# Mutating a minibinder against an Agarivorans protein

The target is a putative transcriptional regulator from Agarivorans.

Target sequence: MANTQIKKAKITSERVKPTKGRPEVDAAGRDLFLKQVTSGLLEGHLTQGQALKELRLKVLNLKQEQYASMVGVSRKVLSQIENDKGNFSFSIINKVFRPVGLQVGIIPRHQDVLRDALLTPSNKYNLKD

Starting minibinder: SEEEEAARDAEMIAYIVEFLQQMMAMMEAGNYGRGNLYIFGYFLRKLQRLLKKRGGKHPKAARIARRLARRFRKVLRAYRASQ

In silico complex, binder last:
């Protein structure tokens, strides 16, 4: 019953018609895709560079030049990061991932340890961006 | 140069305005998640900083940004109420 109305919502979704060279991104796909890329990073199925490129293209629909300007790095640095080339500071990696709400972090190597930590309250350690 | 920087800023302002308007339409239709809210907030803050940096040279974009901010607050209230 509820699923029928959800299917009809696809018809009423507003879409910006693509200009030349821009892929179209619908709303439900953007949020799910962000979750999928984040999962792939945490599970080790994606490198940092692979994840950044996917998010830039499919979530934000920005060319490298536009993205680099937005986050304050050169296009060459962005290209190197996306191709898993070179070594960059945590500061630079945080810069390029900030638009999509990701940052460098130290996480447990084992998935069960990570899950247990995330289920443990940490109200005392709230951080602001 | 200052002229090149102003041109890049104008291009980014135009892009962000279009991007945020598209996202707002989706979010007002109820088609969004927590990640969309973060991305919108980030780009709205970026737009506001660019508009301030350009000192009133983009009055139409500034009016759009103020309207988007008001609409975003409504979306945030609805999201919080749904949690």
């Amino acid at each position: 019953m509820a699923n029928t109305q959800i299917k009809k919502a696809k018809i009423t979704s507003e879409r910006v018609k693509p200009t030349k060279g821009r892929p179209e991104v619908d709303a439900a796909g953007r949020d799910l895709f962000l979750k999928q890329v984040t999962s792939g990073l945490l599970e080790g199925h994606l490198t940092q560079g692979q994840a950044l490129k996917e998010l830039r293209l499919k979530v934000l629909n920005l060319k490298q030049e536009q993205y680099a300007s937005m986050v304050g790095v050169s296009r060459k640095v962005l290209s190197q990061i996306e191709n898993d080339k070179g070594n960059f500071s945590f500061s630079i990696i945080n810069k390029v991932f900030r638009p999509v709400g990701l940052q460098v972090g130290i996480i447990p190597r084992h998935q069960d340890v990570l899950r247990d930590a995330l289920l443990t309250p940490s109200n005392k350690y709230n951080l602001k961006d | 140069s200052e002229e090149e920087e102003a041109a890049r800023d104008a291009e980014m302002i135009a892009y962000i305005v279009e991007f945020l308007q598209q996202m707002m339409a989706m979010m007002e239709a109820g088609n969004y998640g927590r990640g969309n809210l973060y991305i919108f907030g980030y780009f709205l803050r970026k737009l506001q900083r660019l508009l301030k940096k350009r000192g009133g040279k983009h009055p139409k974009a500034a009016r759009i940004a103020r309207r988007l901010a008001r609409r975003f607050r409504k979306v945030l209230r609805a999201y919080r109420a749904s949690q």

None of these binders was made or assayed, so every structure and outcome is a prediction.

## Trial 1: E18→R

In the binder's first helix, E18 made only glancing contact with the target's R22. With E18→R, the design ranked far higher and became the template.

R18 merely brushed the target's Q66, but the binder settled into a new position. Its Y15 left the target's L60 and L62 to lie against Q66 and S69, its M26 left target A27, and its E11 approached the like-charged target E65. The gain probably owed more to this rearrangement than to any contact of the arginine itself.

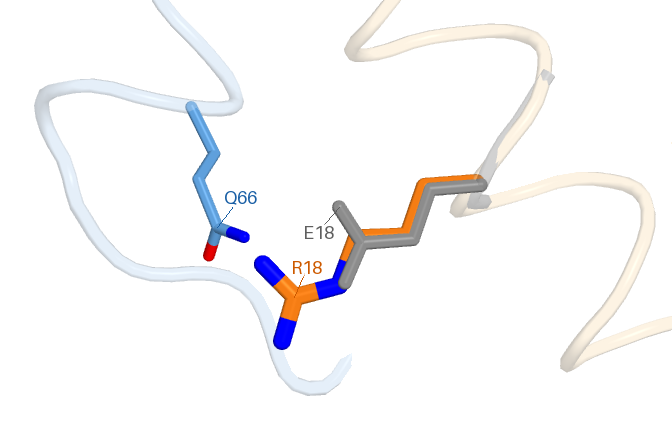
E18→R near target Q66, with the old binder overlaid on the new pose, the old side chain gray, the new one orange and target residues blue. Only one of the repeated predictions is pictured each time, with dashes for its possible hydrogen bonds; the text counts only contacts that most of the models share.

## Trial 2: N31→D

The binder's loop residue N31 rested against the target's D26 and hydrogen-bonded to the backbone of target A27. N31→D was predicted to destabilize the complex greatly.

The aspartate only grazed the target's A27 and A28, and binder Y15 slid back to target L60 and L62. Aspartate lacks asparagine's hydrogen-bond donor and brings a negative charge toward an acidic part of the target, and either could explain the loss.

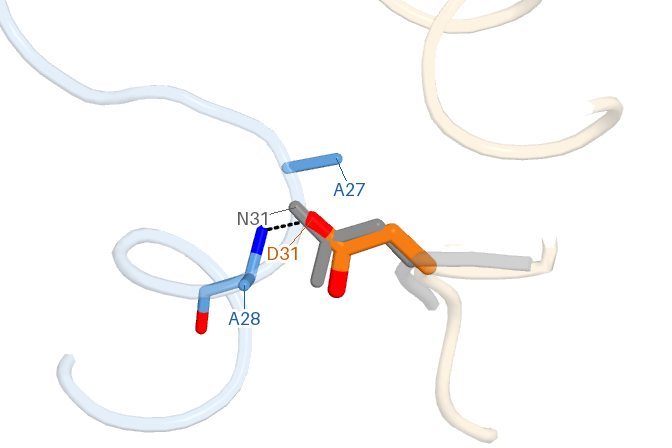
N31→D beside target A27 and A28, with the old binder overlaid on the new pose.

## Trial 3: E11→I

E11, in the binder's first helix, sat near the target's E65, another negative side chain. The E11→I mutant ranked far below the template.

The repulsive pairing disappeared, but I11 scarcely reached target Q66. The binder moved, its M12 trading target M70 for Q66 and its Y15 returning to L60 and L62. Losing the template's arrangement apparently cost more than relieving the repulsion gained.

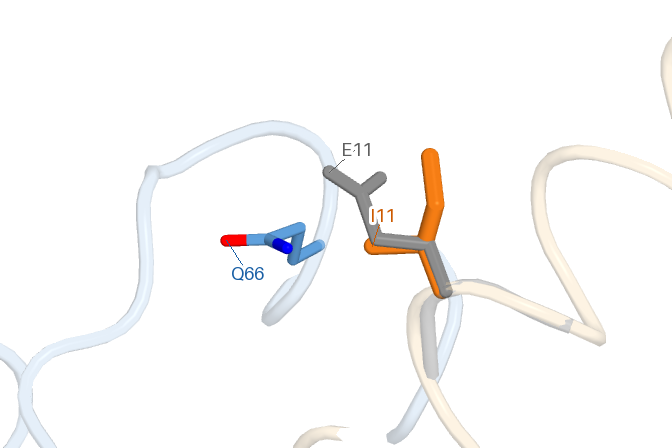
E11→I near target Q66, with the old binder overlaid on the new pose.

## Trial 4: Y42→L

In the binder's second helix, Y42 lay against the target's R98 and P99. Y42→L sent the design far down the ranking.

The mutant could not be placed reliably on the target, leaving no new contacts to interpret. An aromatic ring offers a flat face to proline and to the long arginine side chain, which leucine probably could not reproduce.

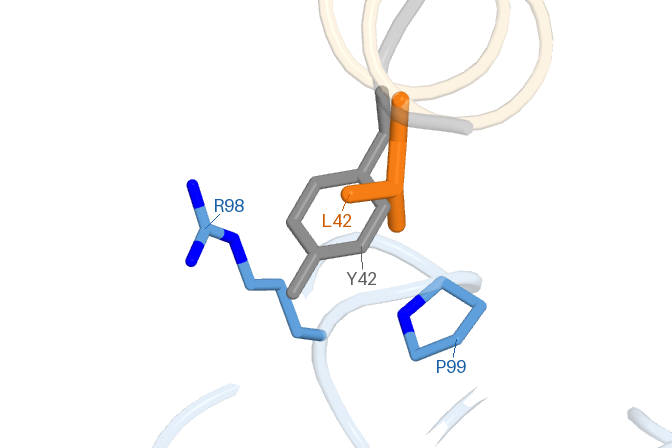
Y42→L with target R98 and P99.

## Trial 5: G35→E

The backbone of G35, in the binder's second helix, hydrogen-bonded to the target's D31. A large predicted destabilization followed G35→E.

The glutamate touched target L34 but brought its charge close to target D31. As the binder shifted, its Y15, Y38 and F43 lost contact with target M70, V100 and Y67, respectively. Both repulsion and added bulk may have hurt where glycine had allowed a close approach.

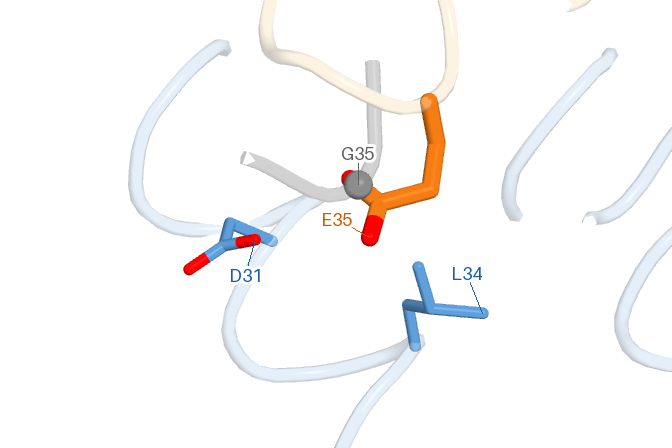
G35→E with target D31 and L34.

## Trial 6: F43→I

F43, on the binder's second helix, nestled among the target's Y67, M70, V71 and P99. After F43→I, the design ranked much lower.

Isoleucine kept M70 and met L60 but missed the rest of this target patch, and binder Y15 again fell back to target L60 and L62. The shorter, branched side chain seemed unable to fill the space the ring had occupied, despite being hydrophobic.

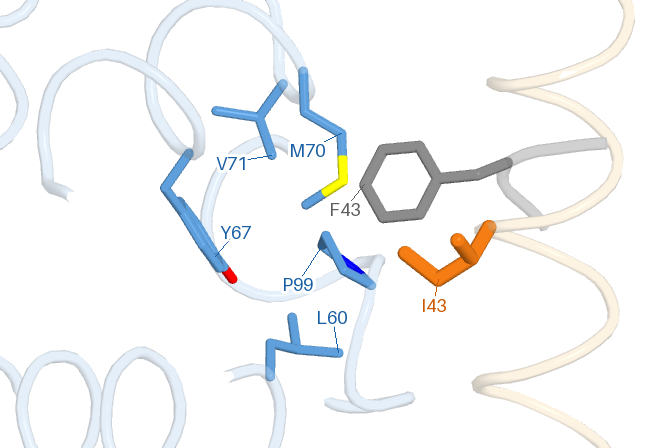
F43→I among target L60, Y67, M70, V71 and P99.

## Trial 7: Y38→E

Y38, in the binder's second helix, hydrogen-bonded to the backbone of target R98 and covered the adjoining P99, V100 and G101. Y38→E was predicted to be strongly destabilizing.

The glutamate found no lasting partner, and the binder adopted a different pose. This template apparently relied on the tyrosine to hold its orientation.

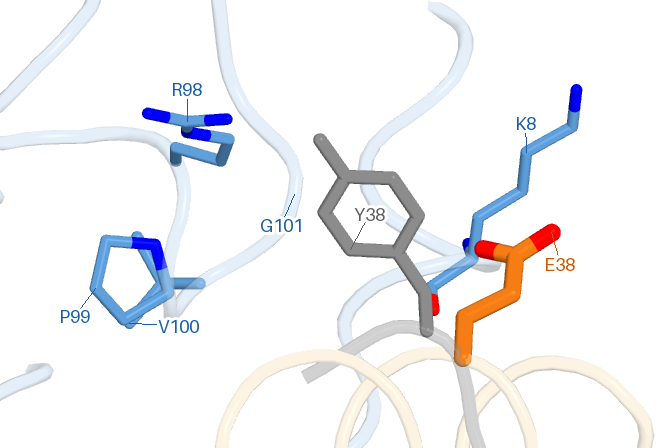
Y38→E with target K8 and R98 through G101.

## Trial 8: Y42→T

Y42→T put a small polar side chain in place of the binder ring that leaned on target R98 and P99. The mutant ranked far lower than the template.

As with leucine, no trustworthy binding arrangement emerged. That a hydrophobic and a hydroxyl-bearing replacement both fared so poorly suggested that the ring's size and shape mattered.

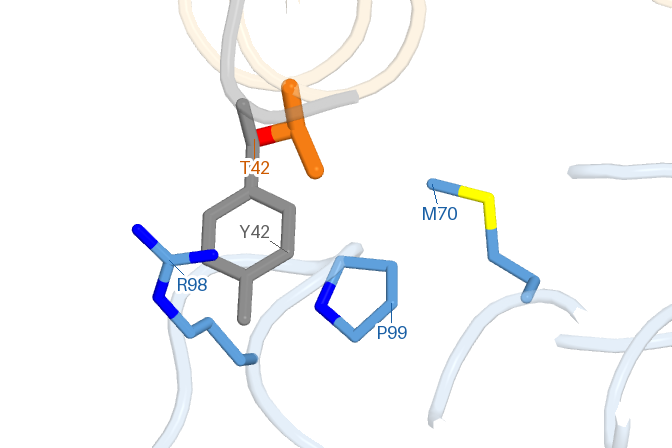
Y42→T with target M70, R98 and P99.

## Trial 9: R34→T

The side chain of R34, in the binder's second helix, had only marginal contact with the target's D31. For R34→T, the prediction was a much less stable complex.

Threonine touched D31 just as lightly, yet the binder shifted and its Y15 returned to target L60 and L62. The local contacts did not explain so large a drop. Lost attraction to the aspartate, or threonine's weaker preference for helices, may have contributed.

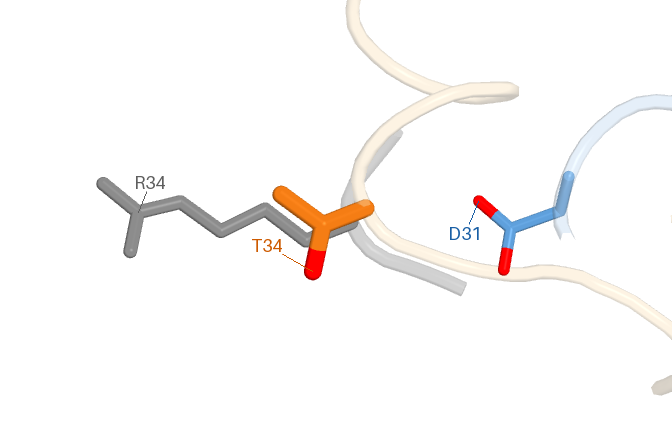
R34→T near target D31, with the old binder overlaid on the new pose.

## Trial 10: Y15→E

Y15, in the binder's first helix, lay across the target's Q66, S69 and M70. Y15→E ranked higher and was carried forward with E18→R as the new template.

E15 only skimmed the same target residues. Binder E11 no longer sat close to target E65, while binder F43 lost target Y67. Less repulsion may have helped, as may removing a ring that had alternated between two resting places, but the contacts gave no firm explanation.

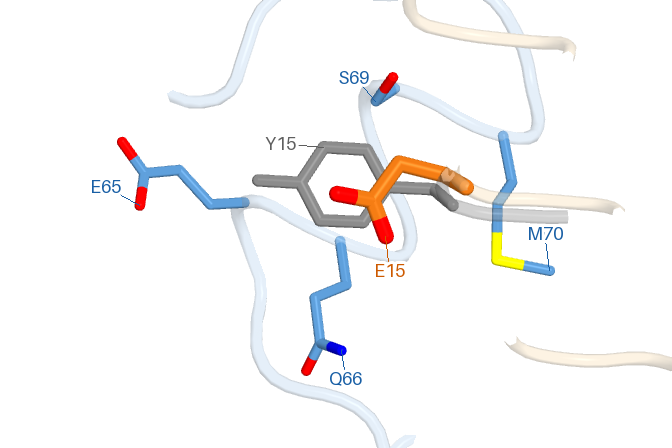
Y15→E with target E65, Q66, S69 and M70.

## Trial 11: F43→V

In this template, the binder's F43 contacted target M70, V71 and P99. F43→V was predicted to destabilize the complex severely.

Valine hardly reached target L60 and M70. The binder moved, pulling its I16 off target M70 and its F19 off L62 and M70. It gained a salt bridge from E11 to target K63, a hydrogen bond from Q22 to target R30, and contact between M26 and target A27. These evidently did not compensate, and as with isoleucine, the likely problem was an underfilled hydrophobic patch.

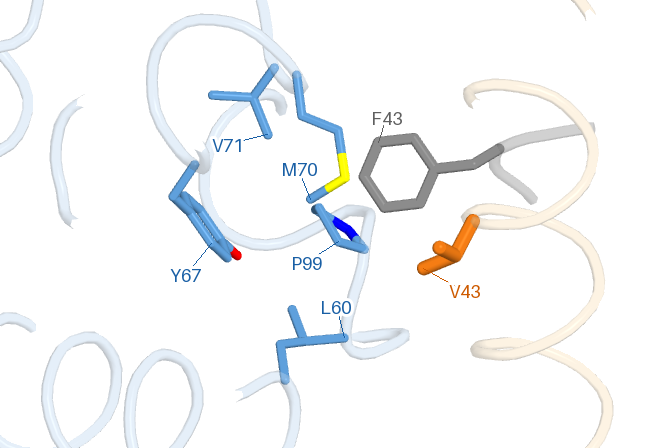
F43→V among target L60, Y67, M70, V71 and P99.

## Trial 12: N36→D

N36, in the binder's second helix, sat loosely beside the target's A27, R30 and D31. N36→D was predicted to stabilize the complex, and it joined the template.

D36 formed a salt bridge with target R30. This probably outweighed its proximity to the negative target D31, along with the loss of binder N31's contact with target D26 and of binder R34's backbone hydrogen bond to D31. Unlike the acids tried at binder positions 31 and 35, this one found a positive partner.

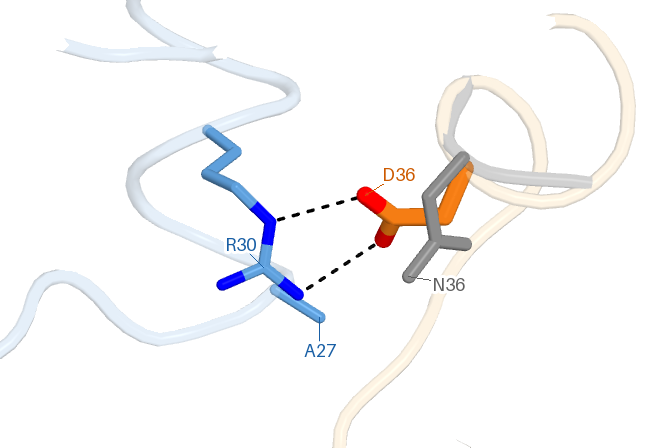
N36→D beside target A27 and R30, with the old binder overlaid on the new pose.

## Trial 13: I39→M

The binder's I39, in the second helix, rested on target L60 and V100. I39→M left the ranking essentially unchanged and was not kept.

Methionine retained both contacts and reached target V59, while binder E15 and F19 gained target Q66 and L60, respectively. Binder D36 moved away from target D31, but the backbone of binder G35 lost its hydrogen bond to that residue. The gains and losses seemed to cancel, with either hydrophobic side chain suiting the site.

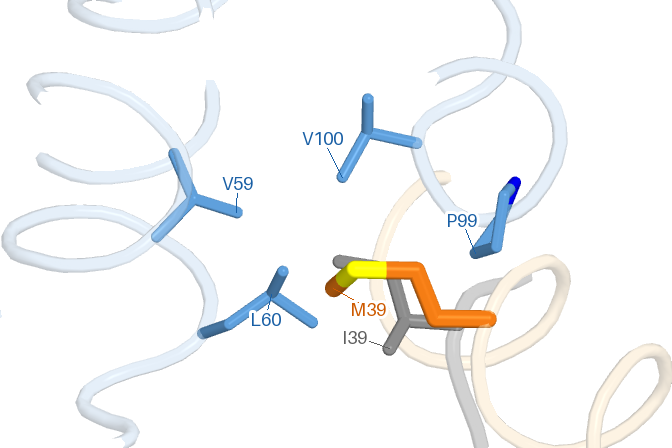
I39→M with target V59, L60, P99 and V100.

## Trial 14: M12→L

M12, in the binder's first helix, pressed against the target's M70. The design carrying M12→L ranked lower.

Leucine made only faint contact with target S69 and M70, and binder E11 and I16 lost their respective contacts with those residues. Methionine's longer, flexible side chain probably kept this part of the helix seated better.

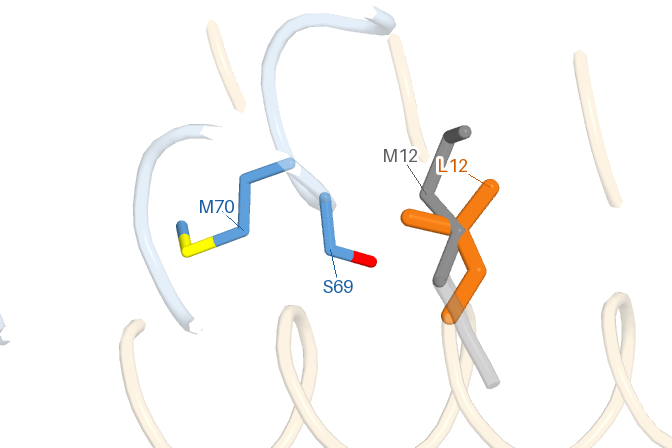
M12→L near target S69 and M70, with the old binder overlaid on the new pose.

## Trial 15: Y38→E

Y38→E was tried again, now in a template containing E15 and D36. The binder's tyrosine still hydrogen-bonded to the backbone of target R98 and covered P99 through G101. This time the design ranked about level with the template, which was retained.

E38 again had no persistent contact, but the rest of the interface held. The mutations adopted since trial 7 may have made the tyrosine dispensable, though neither could be credited alone. The cost of a mutation can depend on the sequence around it.

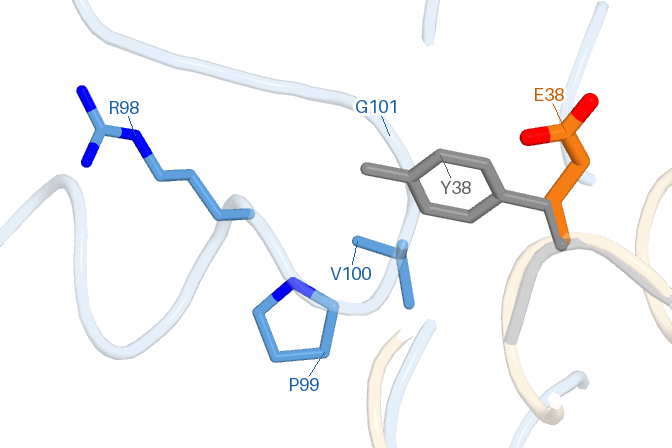
Y38→E with target R98, P99, V100 and G101.

## Trial 16: A29→V

A29, in the binder's first helix, had no consistent contact with the target. Predicted stability was about the same after A29→V, so alanine stayed.

Valine did not engage the target either, which probably explained why its extra bulk mattered so little.

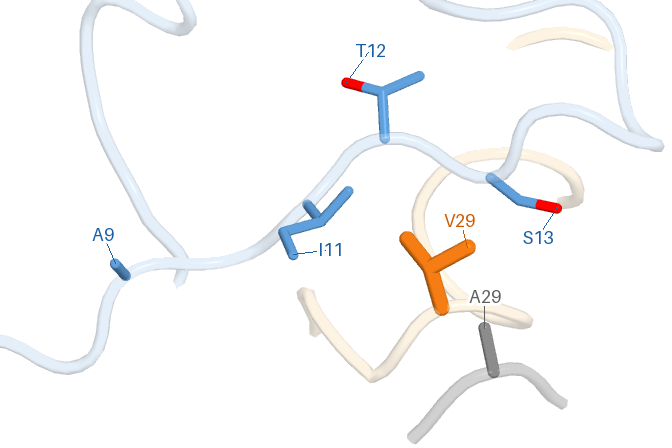
A29→V, shown with target A9, I11, T12 and S13.

## Trial 17: R18→S

R18, in the binder's first helix, lightly touched the target's Q66. R18→S ranked neither clearly higher nor lower and was not adopted.

Serine had no stable contact, while binder E15 settled against target Q66. The arginine thus seemed unnecessary in this template. The gain in trial 1 may have come partly from removing glutamate, although serine was never tried in that earlier background.

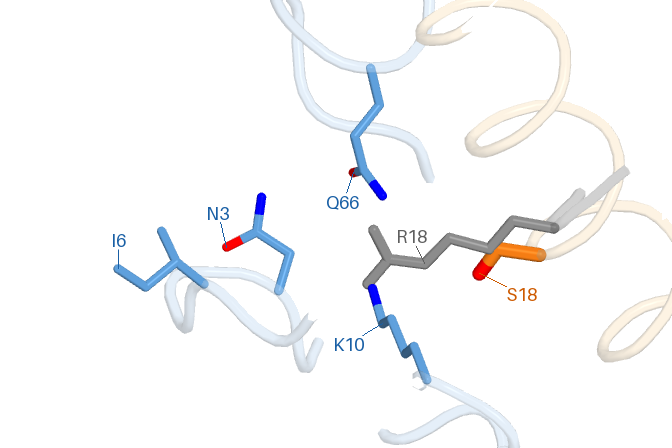
R18→S, shown with target N3, I6, K10 and Q66.

## The resulting design

The best design combined Y15→E, E18→R and N36→D. It ranked far above the starting binder, and its interface was predicted with confidence.

Final sequence: SEEEEAARDAEMIAEIVRFLQQMMAMMEAGNYGRGDLYIFGYFLRKLQRLLKKRGGKHPKAARIARRLARRFRKVLRAYRASQ

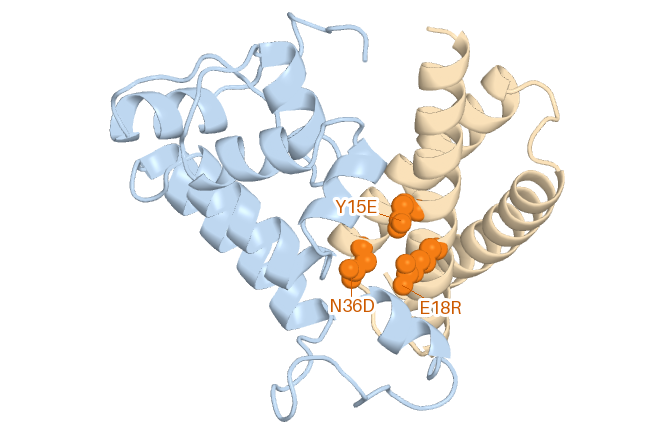
The final complex, with the target pale blue, the binder pale orange and the side chains that differ from the start as orange spheres.

## What this target wants from a binder

The predictions favored aromatic rings at binder positions 42 and 43, with tyrosine against target R98 and P99 and phenylalanine against M70, V71 and P99. Every smaller replacement tried ranked far lower. Around this core, binder M12, I16 and F19 covered target M70, with methionine preferred to leucine at 12. Position 39 accepted isoleucine or methionine against target L60 and V100. Binder Y38 covered target R98 through G101, but mattered much less in the final background.

Near the target's R30 and D31, the predictions favored asparagine at binder position 31, arginine at 34, glycine at 35 and an aspartate at 36 that could pair with R30. At the other end of the interface, they favored glutamate over isoleucine at 11 and over tyrosine at 15. Binder positions 18 and 29 tolerated the replacements tried in the final design.

The changes to avoid, on these predictions, were shrinking the core rings, placing acids without a positive partner at binder positions 31 or 35, and keeping the original glutamate at 18.